# Tuning a minibinder against a nucleoside diphosphate kinase regulator

The target is a nucleoside diphosphate kinase regulator from Gammaproteobacteria: MNLEPEIFICETDYDQLNSFLSRQASNQDIHLLMAELDRAEIIPTNEMPDNVVRMYSEVTFTVSTTGKTFSAQLVYPNEVSSRDTISILSPVGSALLGLSVGQSIEWPLSIDRRTLVKIENVNNSHIDK

The starting design is an 81-residue minibinder: SEAVRRAAEFIFEMEERLPPEAYEELRRILRETGDDPEERRRRIFEWVREWGRRIGFSEEYIELYVESYYFNVMIKPDEYQ

A model of the two together, with the target as the first chain:
């Protein structure tokens, strides 16, 4: 059984992420993201579907247990702002990259409660190429 | 995923150790910053850092998971209001 969603990463993001990671001191966050990149299917940027989370995607989530929504943009750590961003190095950010609308991240609310954080919408219209 | 699982460990340890006044402060932050997302994020990050230090977490551990804790608060805001 596949325990992790299939992911797609465009060549542009793959190259930029590798460059970013090569400049970072090795730690657990770096290793986890590198492992995700190793599992990814890399496709040409011009063939990337517009419903897949990329670097700089604006992503809208729905929390299954509450029905609430919120939005954020996936960014590199030096681009984190006081609102509406998620760092690619964060557990949530690394889990989002390469997922499509309709896929979910399982988020543990407590030791015996889980929720699904569903990707409701991905807006890539502001991202060139 | 492994990254989410480790973030959950941080969050659960915080929830196990934090006293009620920590959550009273968090609820006040949410009320006071209602429609100001930039200020809300800033104050919640400071809250996680302050309380993480008070219960004995290292700065390194806190910085790894402060954003995850913030995300956790935003996933279940009704539990803090």
């Amino acid at each position: 059984m596949n325990l992790e969603p299939e992911i797609f990463i465009c060549e542009t993001d793959y190259d930029q992420l590798n460059s970013f990671l090569s400049r970072q001191a090795s730690n657990q966050d770096i290793h986890l993201l590198m492992a995700e990149l190793d599992r990814a299917e890399i496709i040409p940027t011009n063939e990337m579907p517009d419903n897949v989370v990329r670097m700089y995607s604006e992503v809208t989530f729905t929390v299954s247990t509450t029905g609430k929504t919120f939005s954020a943009q996936l960014v590199y750590p030096n681009e984190v702002s006081s609102r509406d961003t998620i760092s690619i190095l964060s557990p949530v950010g690394s889990a989002l990259l390469g997922l499509s609308v309709g896929q979910s991240i399982e988020w543990p609310l407590s030791i015996d409660r889980r929720t699904l954080v569903k990707i409701e919408n991905v807006n890539n219209s502001h991202i060139d190429k | 995923s492994e990254a989410v699982r480790r973030a959950a460990e941080f969050i659960f340890e915080m929830e196990e150790r934090l006293p009620p006044e920590a959550y009273e402060e968090l609820r006040r932050i949410l009320r006071e910053t209602g429609d100001d997302p930039e200020e809300r994020r800033r104050r919640i990050f400071e809250w996680v850092r302050e309380w993480g230090r008070r219960i004995g977490f290292s700065e390194e551990y806190i910085e790894l998971y402060v954003e995850s804790y913030y995300f956790n608060v935003m996933i279940k805001p009704d539990e803090y209001q």

The site combines a hydrophobic patch, including the target's V63, F70, P91, V92 and W107, with polar and charged residues such as K68, S82 and R113. The binder meets it mainly through helices 1 and 4, while helix 3 touches the target's loop around S82.

Every structure and binding change here comes from a computational model, and none is measured. Each round makes a replacement in the baseline, meaning the best design so far.

## 1. F to K at position 12

Replacing F with K at position 12 keeps predicted affinity about level. In helix 1, F12 lies against the target's L109, S110 and I111, whereas lysine reaches only I111. The binder's E15 picks up contacts with the target's S110 and I111, which may offset the loss. The starting design remains the baseline.

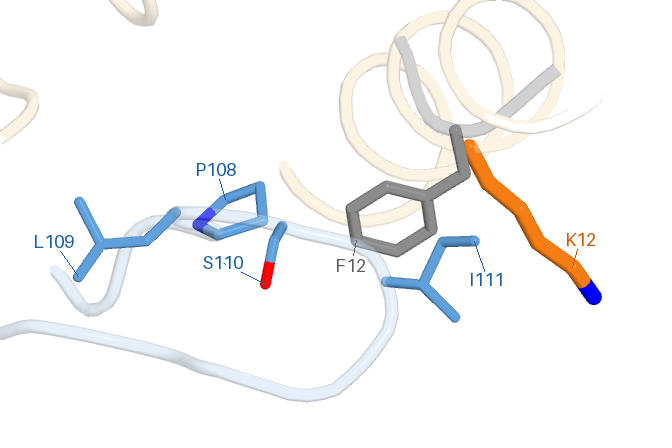
F to K at position 12 beside the target's L109, S110 and I111, with the old side chain in gray, the new one in orange and target residues in blue. Only one of the repeated predictions is pictured each time, with dashes for its possible hydrogen bonds; the description keeps to bonds found in a majority of the models.

## 2. E to D at position 67

With E to D at position 67, the model expects the variant to match the baseline. In helix 4, E67 rests on the target's I86 and hydrogen bonds to S90 and the S87 backbone. The shorter aspartate only grazes those serines, suggesting that the bonds add little overall. E67 stays.

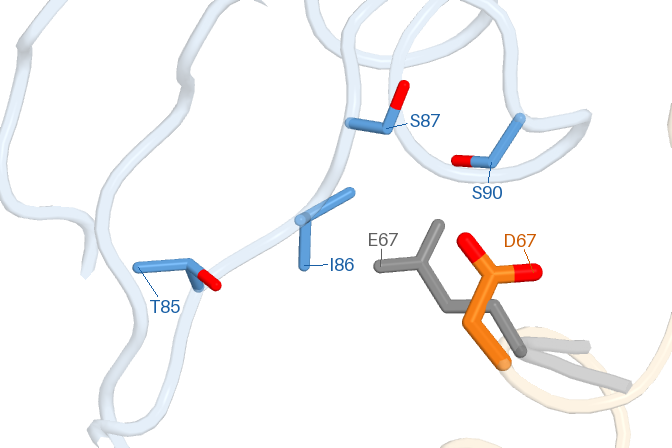
E to D at position 67, near the target's I86, S87 and S90.

## 3. F to L at position 71

The variant with F to L at position 71 is predicted to engage the target about as strongly as the baseline. The helix 4 phenylalanine sits among the target's F70, V92, W107 and V117. Leucine keeps V92 and finds I86, so a smaller hydrophobic group seems sufficient. The baseline is unchanged.

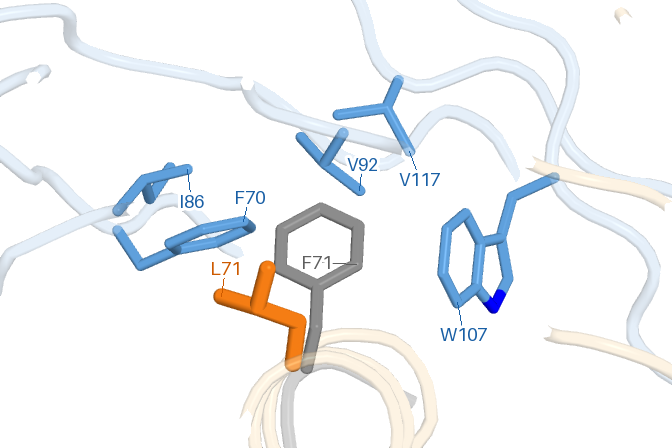
F to L at position 71, among the target's F70, I86, V92, W107 and V117.

## 4. V to I at position 4

Changing V to I at position 4 gives better predicted binding. Valine in helix 1 touches the target's W107 and P108, and isoleucine keeps both while reaching P91. Its extra carbon probably fills this nonpolar space more completely, even as the binder's E38 loses a hydrogen bond to the target's S82. I4 joins the baseline.

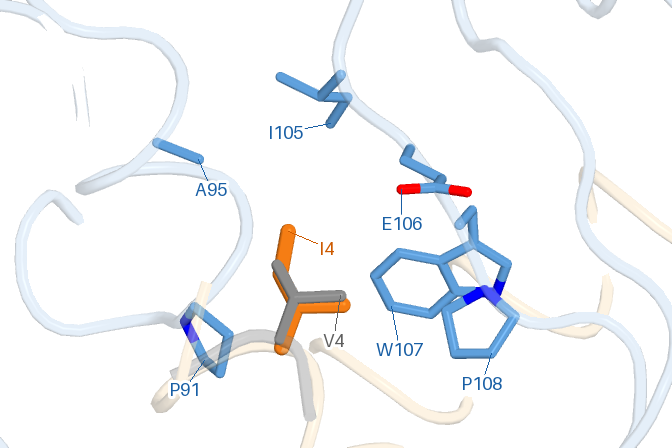
V to I at position 4, with the target's P91, W107 and P108.

## 5. I to H at position 75

After I to H at position 75, modelled engagement with the target fades. From helix 4, I75 presses into the target's V63, W107 and V117. Histidine holds V63 and touches F70 but gives up the others. A flat, polar ring likely suits this greasy patch poorly, and I75 is retained.

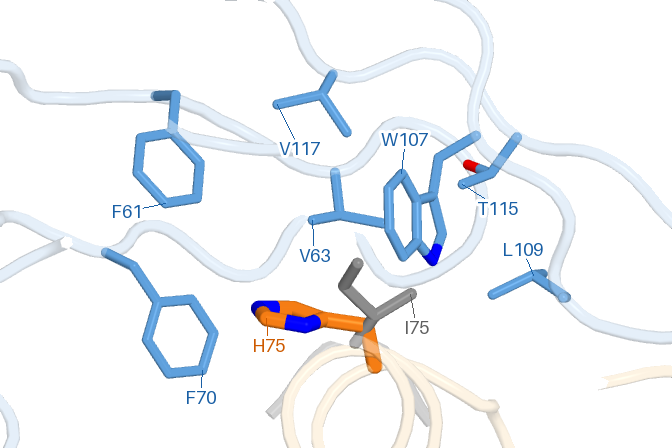
I to H at position 75, facing the target's V63, F70, W107 and V117.

## 6. Q to T at position 81

With Q to T at position 81, the computed interaction keeps roughly its strength. The binder's terminal glutamine only brushes the target's K68, and threonine makes no lasting contact. There seems to be little to lose here, and the baseline keeps Q81.

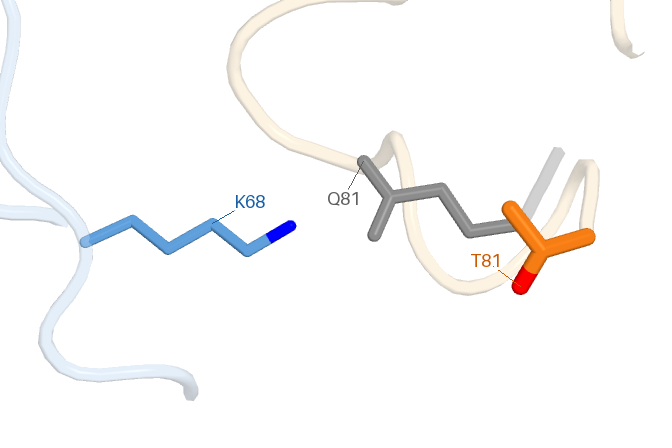
Q to T at position 81, near the target's K68.

## 7. I to P at position 11

Swapping I for P at position 11 lowers predicted affinity. I11 only skims the target's W107, and proline has no stable contact, so direct packing explains little. Proline lacks a backbone amide hydrogen and may distort helix 1. Consistent with that, the binder's I4 and F12 lose touch with the target's P91 and P108, respectively. The replacement is dropped.

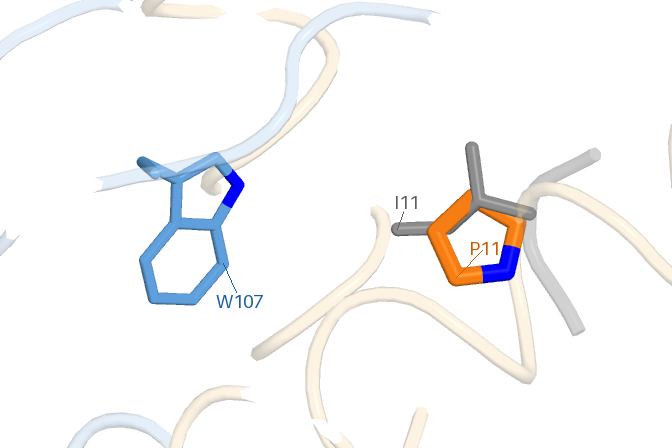
I to P at position 11, beside the target's W107.

## 8. F to Y at position 12

With F to Y at position 12, the variant is expected to outperform the baseline. Tyrosine keeps the ring's packing against the target's P108, S110 and I111, gives up L109 and adds a hydrogen bond to R114. The binder's N72 also gains a bond to the target's L109 backbone.

Since lysine was neutral here, the benefit may come from combining a ring with a polar tip. Y12 is carried forward.

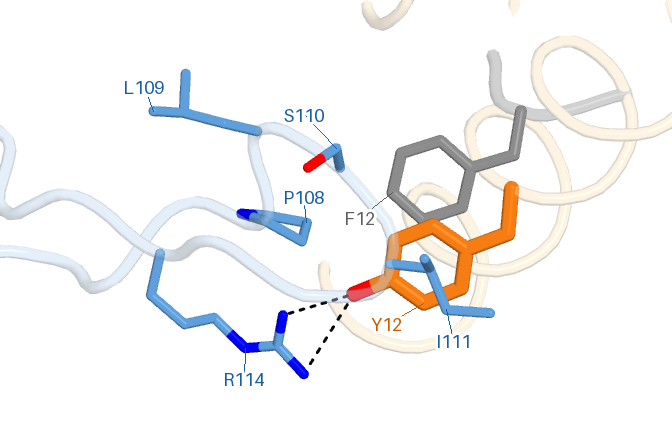
F to Y at position 12, with the target's P108, S110, I111 and R114.

## 9. R to F at position 6

The variant with R to F at position 6 is predicted to engage the target far less strongly. R6 in helix 1 leans on the target's Q28, but with phenylalanine the model cannot place the binder reliably. That modest contact does not explain so large a drop. R6 stays.

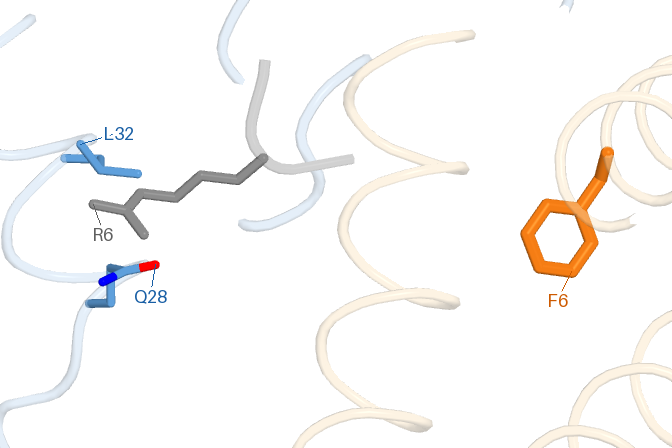
R to F at position 6, with the variant laid onto the earlier design's pose near the target's Q28 and L32.

## 10. I to K at position 75

Changing I to K at position 75 makes predicted binding much worse. Isoleucine now nestles against the target's V63, W107 and L109, while the lysine variant has no dependable bound arrangement. Burying a charge among these residues would be costly, which fits the milder setback with polar histidine. The baseline keeps I75.

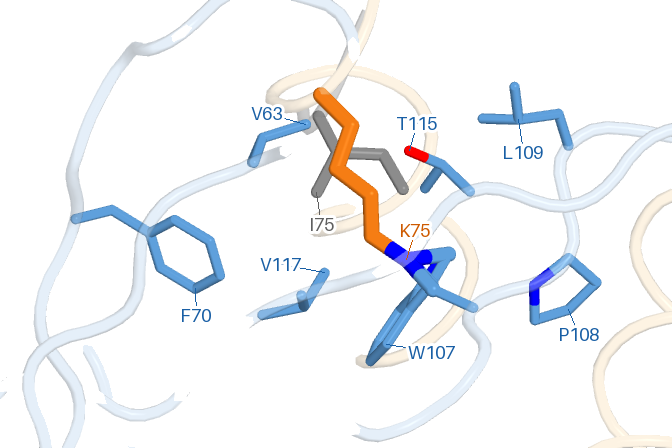
I to K at position 75, by the target's V63, W107 and L109.

## 11. Y to N at position 65

After Y to N at position 65, modelled engagement remains about steady. The helix 4 tyrosine rests on the target's P91, which the smaller asparagine hardly reaches. The ring appears dispensable, perhaps because the binder's R6 and L64 gain contacts with the target's L32 and D29. The baseline does not change.

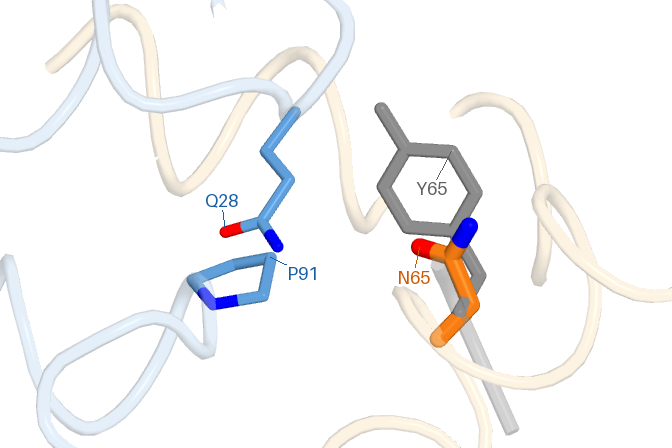
Y to N at position 65, near the target's Q28 and P91.

## 12. P to E at position 77

With P to E at position 77, the computed interaction gains strength. In the current baseline, this helix 4 proline has no persistent target contact, whereas glutamate forms a salt bridge with the target's K68. The charge pairing is a plausible cause, though removing proline may also help the helix, and the binder's M74 now meets the target's F70. E77 enters the baseline.

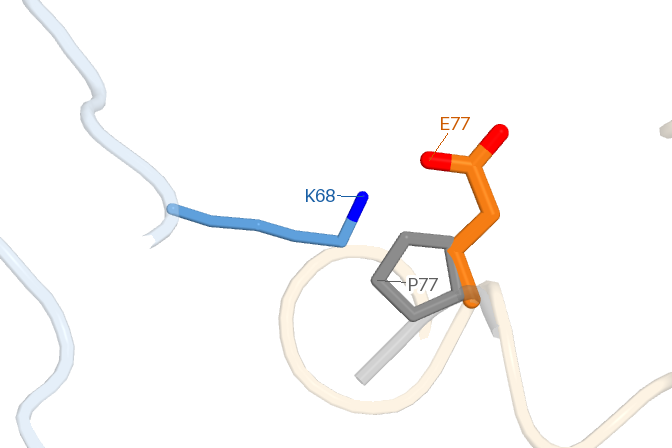
P to E at position 77, beside the target's K68.

## 13. I to M at position 75

Replacing I with M at position 75 leaves predicted affinity near baseline. Methionine preserves isoleucine's contacts with the target's V63, F70, W107 and L109 and adds V117, while the binder's F71 loses the target's V92 and W107. Set beside histidine and lysine, this suggests that nonpolar character matters more than exact shape. I75 remains.

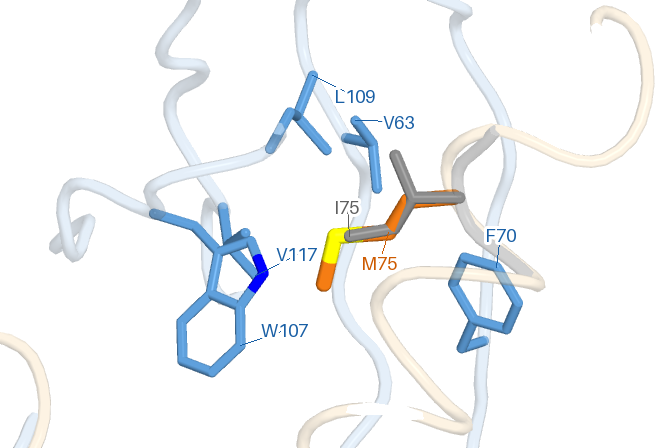
I to M at position 75, among the target's V63, F70, W107, L109 and V117.

## 14. R to F at position 6

With R to F at position 6, the baseline is expected to be the better binder by far. As in round 9, arginine's contact with the target's Q28 gives way to a complex the model cannot settle on. The penalty persists with E77 present, its cause still unclear, and R6 is kept.

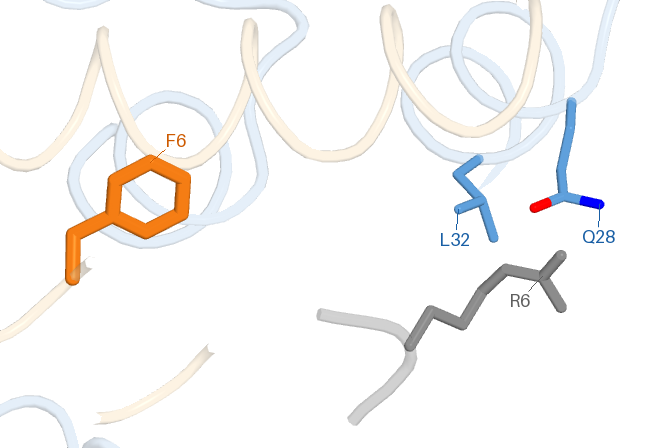
R to F at position 6, with the variant overlaid on the earlier design's pose by the target's Q28 and L32.

## 15. E to K at position 79

The variant with E to K at position 79 is predicted to engage the target less strongly. E79 in helix 4 forms a salt bridge with the target's R113. Lysine puts a positive charge beside that arginine, presumably turning attraction into repulsion. The baseline retains E79.

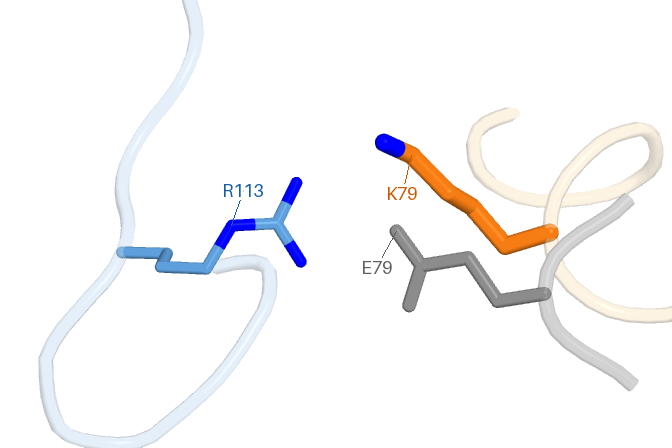
E to K at position 79, next to the target's R113.

## 16. E to D at position 38

Changing E to D at position 38 gives about equal predicted binding. The helix 3 glutamate touches the target's S82, while aspartate forms a salt bridge with R83. The binder's R41 and E67 lose hydrogen bonds to the target's backbone, which may cancel the gain. E38 stays.

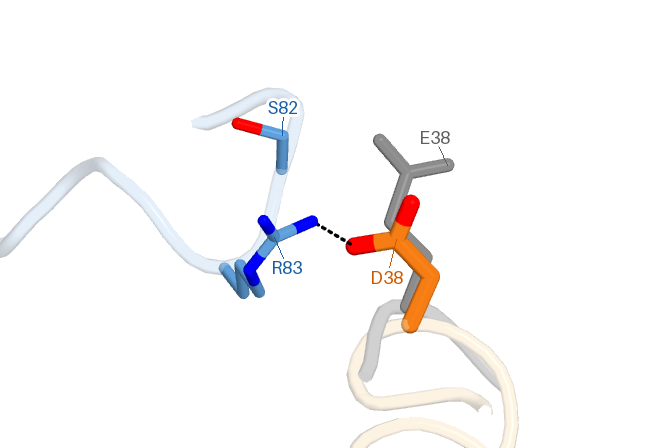
E to D at position 38, with the target's S82 and R83.

## 17. F to W at position 71

After F to W at position 71, modelled engagement holds roughly steady. Phenylalanine contacts the target's F61, V92, W107 and V117. The larger tryptophan keeps F61 but trades the rest for F70, A72, D84 and I86. As with leucine, the region seems to accept a different hydrophobic shape without rewarding it. F71 remains.

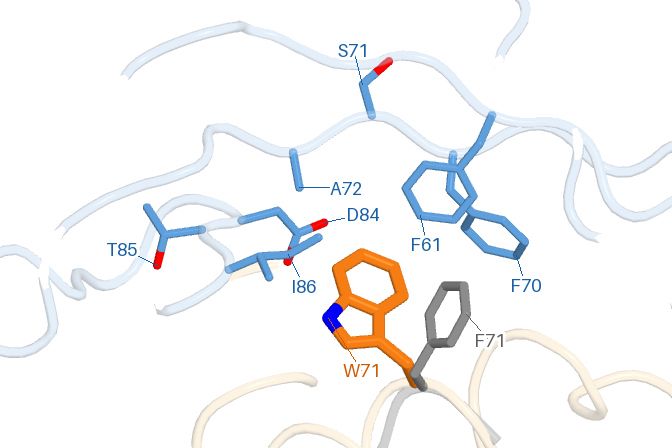
F to W at position 71, among the target's F61, F70, A72, D84 and I86.

## 18. S to N at position 1

With S to N at position 1, the computed interaction is about as strong as before. Serine at the binder's tip scarcely meets the target's A95, and asparagine only brushes the target's E4 and A95. Both seem too peripheral to matter much, and the baseline keeps S1.

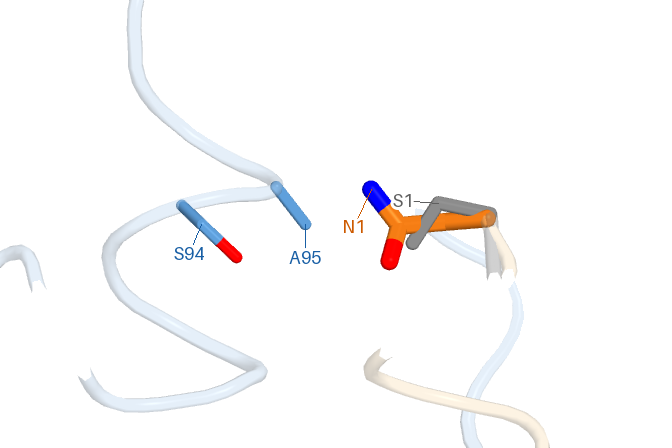
S to N at position 1, near the target's S94 and A95.

## 19. E to R at position 79

Replacing E with R at position 79 sharply lowers predicted affinity. The salt bridge to the target's R113 gives way to like charges side by side, and the binder's N72 and M74 lose packing against the target's L109 and F70. Repulsion fits both this result and lysine's, though it does not establish why arginine fares worse. E79 is kept.

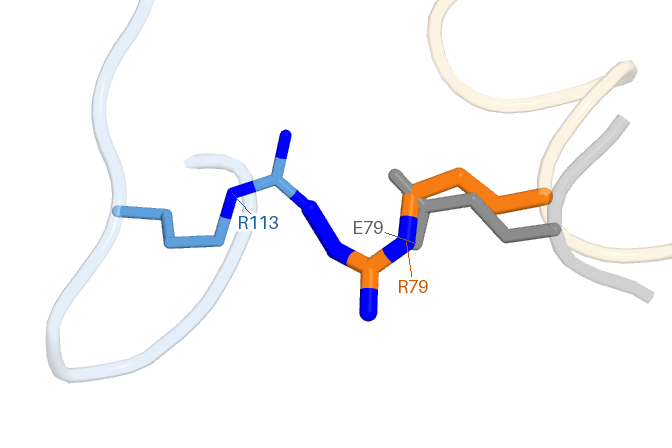
E to R at position 79, next to the target's R113.

## What this target wants

The best design carries V to I at position 4, F to Y at position 12 and P to E at position 77: SEAIRRAAEFIYEMEERLPPEAYEELRRILRETGDDPEERRRRIFEWVREWGRRIGFSEEYIELYVESYYFNVMIKEDEYQ

It is predicted to bind far better than the starting design, and its interface is modelled with confidence.

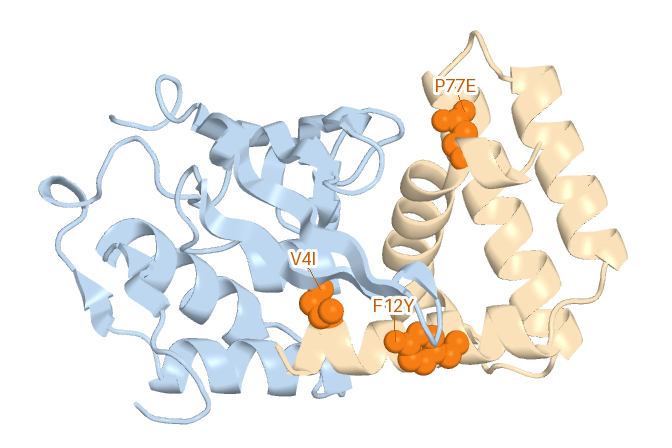
The whole final complex, with the target in pale blue, the binder in pale orange and side chains that differ from the start as orange spheres.

The predictions favor hydrophobic packing around the target's W107. Binder position 4 does better with isoleucine than valine, spanning the target's P91, W107 and P108. Position 75 needs a nonpolar side chain such as isoleucine or methionine, while position 71 accepts phenylalanine, leucine or tryptophan. At position 12, tyrosine is preferred against the target's P108, S110 and I111, although its hydrogen bond to R114 does not appear in the final model.

Toward the end of helix 4, the predictions favor acidic residues, with the binder's E77 facing the target's K68 and E79 facing R113. Binder positions 1, 38, 65, 67 and 81 each tolerate the one replacement tried, so a contact gained or lost does not always change predicted affinity.

The choices to avoid, according to the model, are histidine or lysine at binder position 75, a positive charge at 79, proline at 11 and phenylalanine in place of R6.